The target is the ancillary SecYEG translocon subunit from Pseudomonadota.

Target sequence: MIMAENDKLLGVHVAEDDDAQRLRVWWKKNGMGIVAGVAIGILGVGGFKGWQAYTENRALSASDVFQEMLAYDESGAIERASNSAQILIKDYRATPYGDLAYLMIAKLAKQKGDLSNAMEALTNVMTKSKDPAMGQLARLRLSQVKLLAGDLERAHELATTDDVGGFESEFSEILGDVLLAQHKYSDAAEAFDRALQALAPASSSRALLTSKRNYARSVGNNQ

Starting minibinder: DDDDDDDDELLKKYEKRFKKVAKKISKKKKKDDDDDDDDDDEDKKIKKIAKKGARIQLALKKGGKKLSDKSTLNAIANLLGWGA

This is the structural model for those sequences.
């Protein structure tokens, strides 16, 4: 009569103690790894969010300097616009505004006839930008500057690229302009036709581009 | 669909911020040059500059993920509209 009651209580007690002890042993064996994994996860998320906030704050600071650059350029204060661009290059080069500052420097240099400085700035963006669209915009502008400088071979090379980055009409137009300068009038007309086909329907550029195409056709037909 | 409303709200926010910057620059120029242009013309210039900057700021924020929009690429190209 004494044995039966003790066996039931011991069985239940041993089973609960055994489950709890297995959990405690498991935790001692595996708990440091779980804590380390959770800590690494928290630090990873915290590090990512901290980096994201840092890059956004720098972009906001750069955007104010960039807006000053735009305002000075629009007002004709060229030296002050250049100074704002230099701040972006010096202090915010890693932001997208660094690329835009180089493009502004190239514009200002071209306006002064300083084609060497314009080429240097555009080459920096074309070769070092982390944004392919910025690189292709710089390539397009560098082709235009090479054409202005009379370096038709380099202008032609720059105008012919497989990756136009959404500038298909613009690349086809500059290629047409270069081909005109090379006296390749039929090829120029074809390039201008491609530029017209890629041009947005309501673009204000359509009339001038059509005139270039018609001129190239007219001269090519008379040859 | 619903992302267009968020973009419009950001554009208005950036435009407002950049109007303040442009007005500050305009006041500096008036002080130096004694320029007496019409206030309507100056306000239109301020709005134009701020709108340009806001479009570019929005484009660059979205471009941190990918540039995929012709309007974005056109805004960048227009910034550099050097005699084209």

All structures and binding outcomes here are computed predictions, with no experiment behind them.

## Serine in place of Ala77

If we put serine in place of Ala77, in the binder's third helix, predicted binding holds steady. Alanine already hydrogen bonds to the target's Arg141 through its backbone. Serine also bonds to Arg141 and rests against target Leu137, to no clear advantage. The starting design remains the incumbent, our best so far.

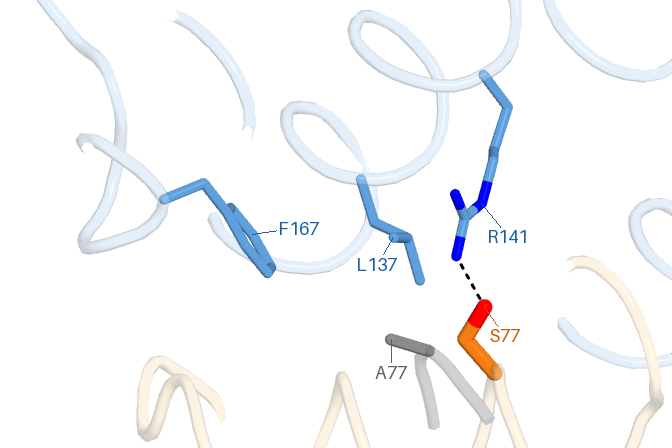
Serine (orange) in place of the binder's Ala77 (gray), with target residues Leu137, Arg141 and Phe167 in blue. In every panel, a dashed line is a polar contact in that particular model; some don't hold up in repeat predictions, and the text doesn't count them.

## Phenylalanine in place of Trp82

Versus the incumbent, the variant with phenylalanine in place of Trp82 is probably the stronger binder. In the binder's terminal loop, both rings lie against the target's Ala106, Lys107, Lys110, Arg141 and Val145. Phenylalanine gives up contact with target Leu122 and hydrogen bonds to Lys110 and Gln144, though it still touches Gln144.

The smaller ring may fit this site more comfortably, but the whole binder also shifts, so the benefit need not be local. This variant becomes the incumbent.

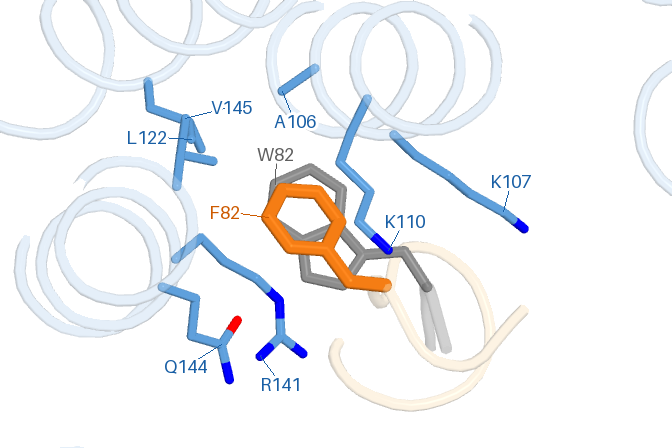
Phenylalanine in place of Trp82, among target residues including Lys107, Lys110, Arg141 and Gln144.

## Tyrosine in place of Phe18

With tyrosine in place of Phe18, in the first helix, the binder is expected to hold the target less tightly. Phenylalanine sits against the target's Gln67, Leu70 and Ala71. Tyrosine keeps Gln67 and hydrogen bonds to target Ser63, but leaves the two nonpolar residues. The new bond may not repay the cost of taking a hydroxyl out of water.

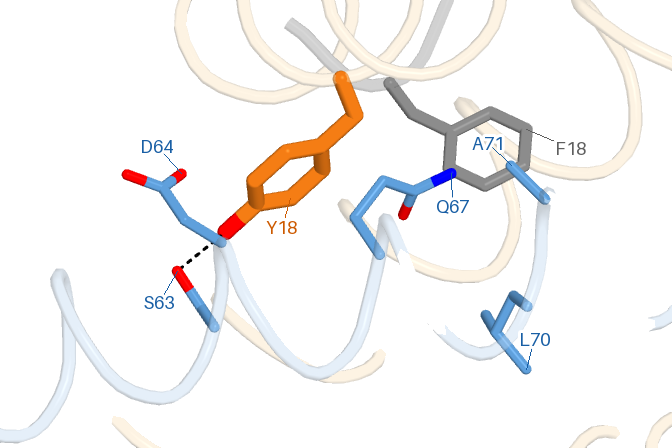
Tyrosine in place of Phe18, near the target's Ser63, Gln67, Leu70 and Ala71.

## Aspartate in place of Leu67

With aspartate in place of Leu67, the binder likely ranks below the incumbent. This leucine, in the loop before the third helix, only grazes the target's Asp131, Ala133 and Met134, and aspartate makes no lasting contact. A negative charge near Asp131 could be unwelcome, or the leucine itself may matter more than its light touch suggests.

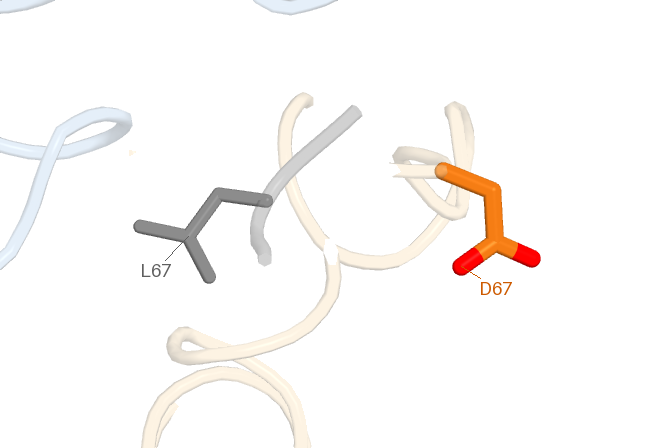
Aspartate in place of Leu67, with the old binder laid onto the new pose and no target residue close enough to draw.

## Asparagine in place of Lys45

If we introduce asparagine in place of Lys45, in the second helix, we see about the same predicted binding. Lysine leans on the target's Glu74, and asparagine keeps that contact while adding a hydrogen bond. Either polar side chain seems acceptable, and the incumbent keeps its lysine.

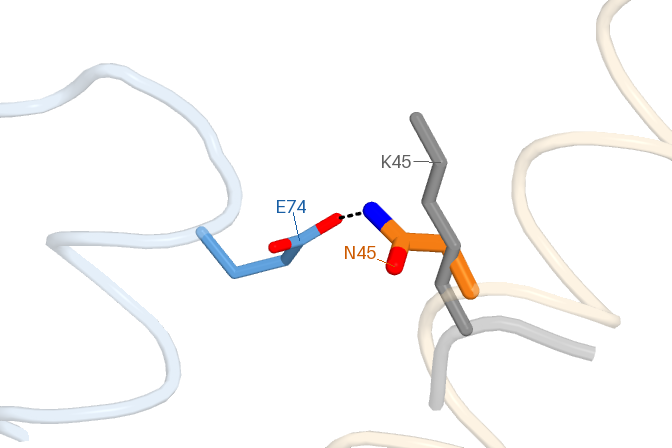
Asparagine in place of Lys45, beside the target's Glu74.

## Threonine in place of Lys66

Compared with the incumbent, the variant with threonine in place of Lys66 is probably the weaker binder. Neither residue makes a persistent target contact from this loop position. The binder shifts, and its Phe18 trades the target's Leu70 and Ala71 for Ser63, but the contacts offer no direct explanation for the loss.

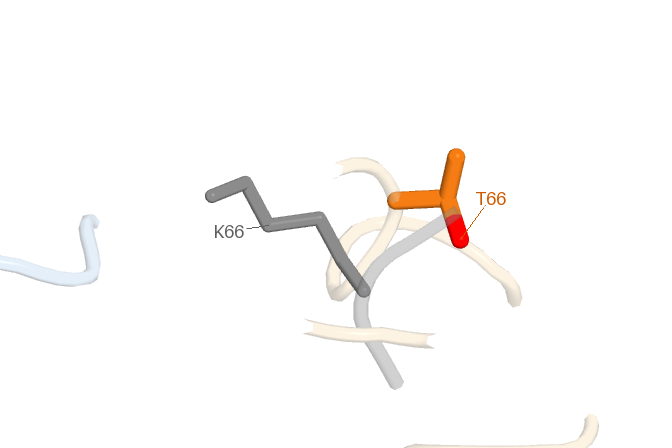
Threonine in place of Lys66, with the old binder overlaid on the new pose and no target residue near enough to show.

## Alanine in place of Leu67

Once alanine stands in place of Leu67, the binder is predicted to bind less tightly. The faint contacts with the target's Asp131, Ala133 and Met134 vanish again. Since alanine is neutral, charge alone cannot explain both losses here. Leucine's nonpolar bulk may help position the loop.

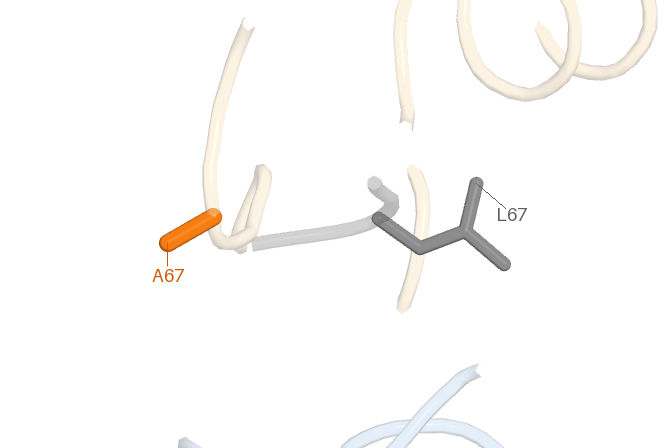
Alanine in place of Leu67, with the old binder laid onto the new pose and no target residue in drawing range.

## Leucine in place of Phe82

With leucine in place of Phe82, the binder likely falls behind the incumbent. Leucine retains the target's Arg141 but no longer reaches Ala106, Lys107, Lys110, Gln144 or Val145. Being hydrophobic is apparently not enough: the site seems to suit a flat ring, and phenylalanine's more than tryptophan's.

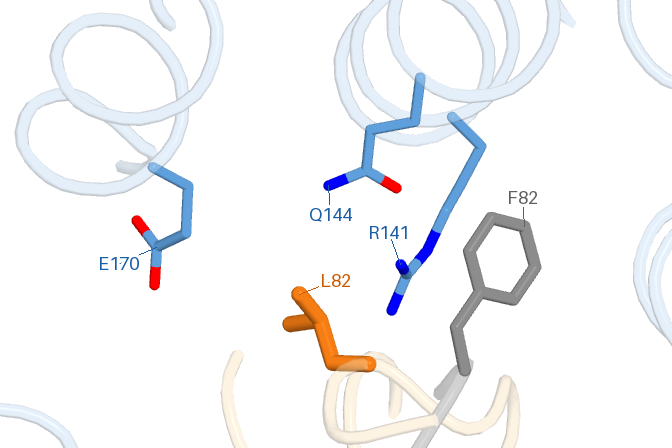
Leucine in place of Phe82, with the old binder overlaid on the new pose beside the target's Arg141, Gln144 and Glu170.

## Glutamate in place of Lys28

If we put glutamate in place of Lys28, in the first helix, computed binding stays level. Lysine sits near the target's Arg80, positive beside positive, whereas glutamate forms a salt bridge with it. Water competes well for charged groups, which may be why the better pairing brings no clear gain. The edit is not carried forward.

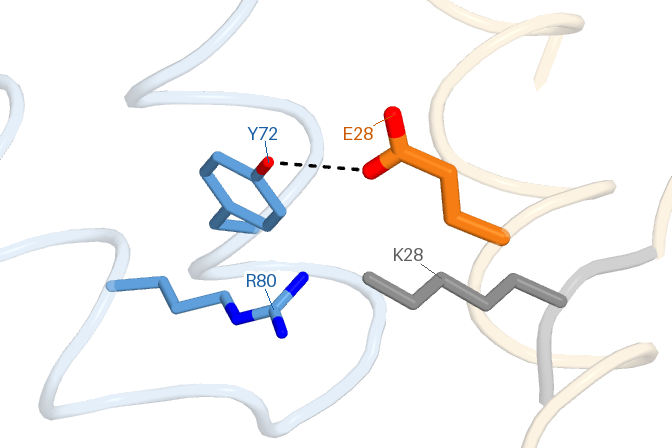
Glutamate in place of Lys28, with the target's Tyr72 and Arg80.

## Methionine in place of Gln57

Versus the incumbent, the variant with methionine in place of Gln57 is probably a far weaker binder. From the second helix, glutamine hydrogen bonds to the target's Ser63 and Gln67 and touches Phe66 and Tyr97. The variant cannot be placed reliably on the target, so its contacts are unknown. Losing glutamine's polar tip is a plausible cause.

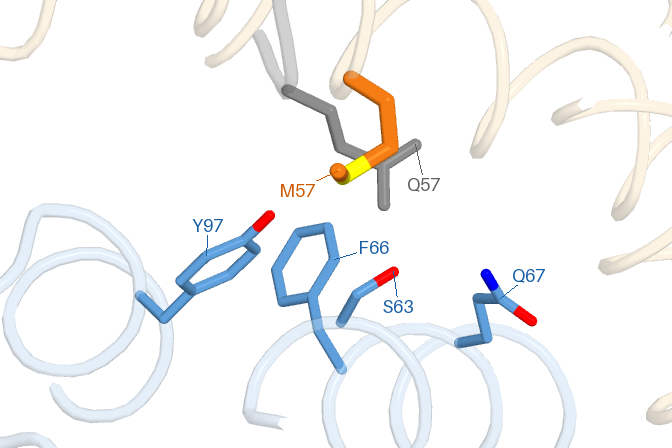
Methionine in place of Gln57, with the target's Ser63, Phe66, Gln67 and Tyr97.

## Leucine in place of Lys45

With leucine in place of Lys45, the binder is expected to bind far less tightly. Lysine touches the target's Glu74, while the variant yields no trustworthy bound arrangement to inspect. Given that asparagine is tolerated, this position appears to need polarity more than a positive charge.

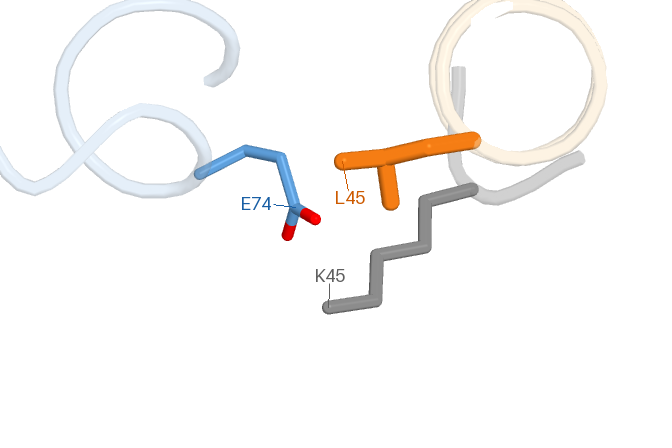
Leucine in place of Lys45, with the variant laid onto the earlier design's pose near the target's Glu74.

## Arginine in place of Gln57

With arginine in place of Gln57, the binder likely ranks far above the incumbent. Glutamine's hydrogen bonds go, but arginine forms a salt bridge with the target's Glu56 while lying against Ser63 and Tyr97. Elsewhere, the binder's Arg17 picks up target Leu60.

Taken with methionine, this suggests that the position needs a polar tip with a partner, and that arginine has the length and charge to find a better one. This variant, which retains Phe82, becomes the incumbent.

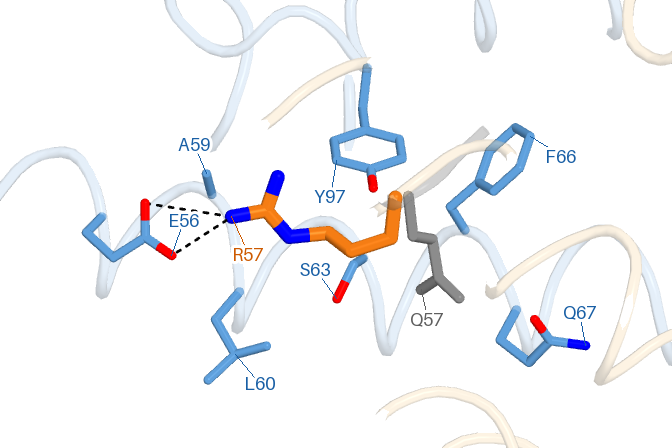
Arginine in place of Gln57, among target residues including Glu56, Ser63 and Tyr97.

## Valine in place of Ile25

If we introduce valine in place of Ile25, in the first helix, modelled binding is much the same. Both branched side chains nestle against the target's Glu68, Ala71 and Tyr72, so isoleucine's extra carbon seems dispensable. The incumbent stays as it is.

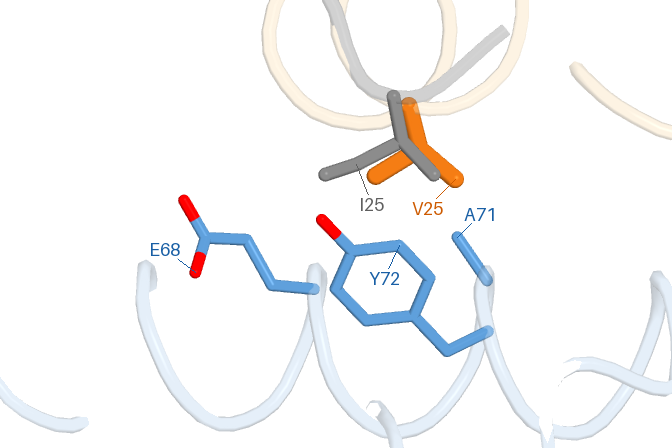
Valine in place of Ile25, with the target's Glu68, Ala71 and Tyr72.

## Arginine in place of Lys48

Next to the incumbent, the variant with arginine in place of Lys48 is probably an equally good binder. This second-helix lysine has no consistent partner on the target, while arginine reaches target Glu74 to form a salt bridge. As at binder position 28, an extra charge pair is not enough, and the edit is left behind.

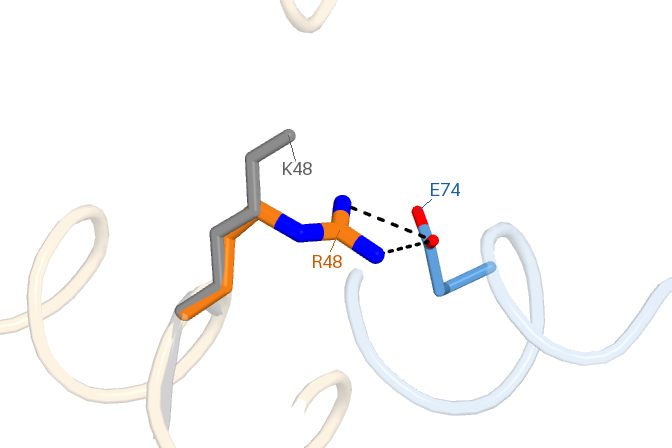
Arginine in place of Lys48, beside the target's Glu74.

## Asparagine in place of Phe18

With asparagine in place of Phe18, the binder is predicted to grip less tightly. In the current incumbent, the ring covers the target's Ser63 and Gln67. Asparagine hydrogen bonds to Gln67 but loses Ser63, and the binder's Arg57 parts from target Glu56 and Tyr97. As with tyrosine, a hydrogen bond seems a poor exchange for a purely nonpolar ring.

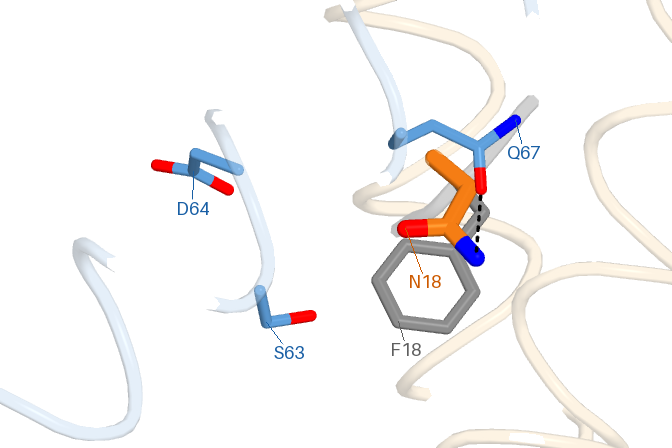
Asparagine in place of Phe18, near the target's Ser63, Asp64 and Gln67.

## Asparagine in place of Leu67

With asparagine in place of Leu67, the binder likely ranks below the incumbent. Leucine's backbone now hydrogen bonds to the target's Asp131, which asparagine merely brushes. The binder's Ser68 takes up a backbone bond to Asp131, while its Ile76 loses target Met134. Like aspartate and alanine, asparagine may be less able to hold the loop in shape.

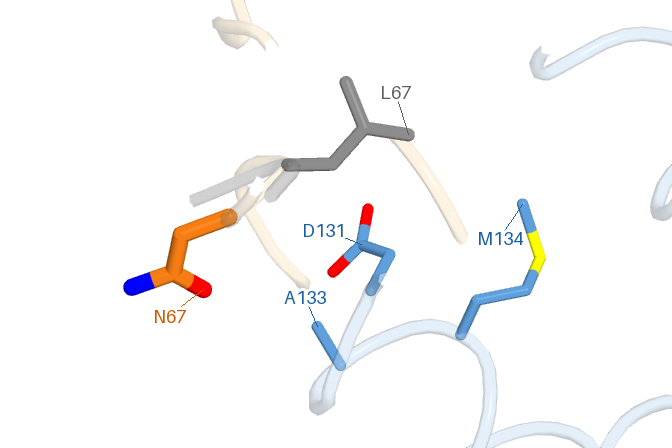
Asparagine in place of Leu67, with the target's Asp131, Ala133 and Met134.

## What this target wants

The best design carries phenylalanine in place of Trp82 and arginine in place of Gln57. It is predicted to bind far better than the start, with a confidently modelled interface.

Final sequence: DDDDDDDDELLKKYEKRFKKVAKKISKKKKKDDDDDDDDDDEDKKIKKIAKKGARIRLALKKGGKKLSDKSTLNAIANLLGFGA

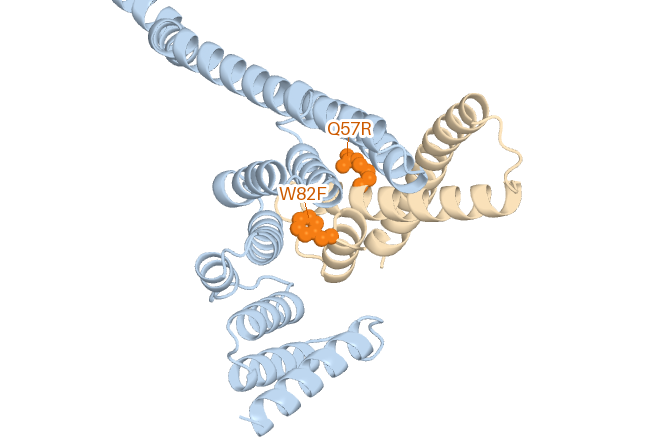
The final complex, with the target pale blue, the binder pale orange and the changed side chains, Arg57 and Phe82, as orange spheres.

The predictions favor a long, positive side chain at binder position 57, within reach of the target's Glu56. They favor phenylalanine at 82, against the target patch around Lys107 and Arg141, and again at 18, over target Ser63 and Gln67. Leucine does best of the residues tried at binder position 67, lysine beats threonine at 66, and 45 accepts either lysine or asparagine.

The binder's Ile56, Leu60, Leu73, Ile76, Leu79 and Leu80 cover nonpolar target surface, though no variant tests them. Binder positions 25, 28, 48 and 77 tolerate the edits tried without improving.

The predictions argue against nonpolar replacements at 45 and 57, polar ones at 18, removing the ring at 82, and treating a loop residue as free to change because it makes little contact. An added hydrogen bond or salt bridge does not by itself mean tighter predicted binding, so weigh each against what the old side chain provides.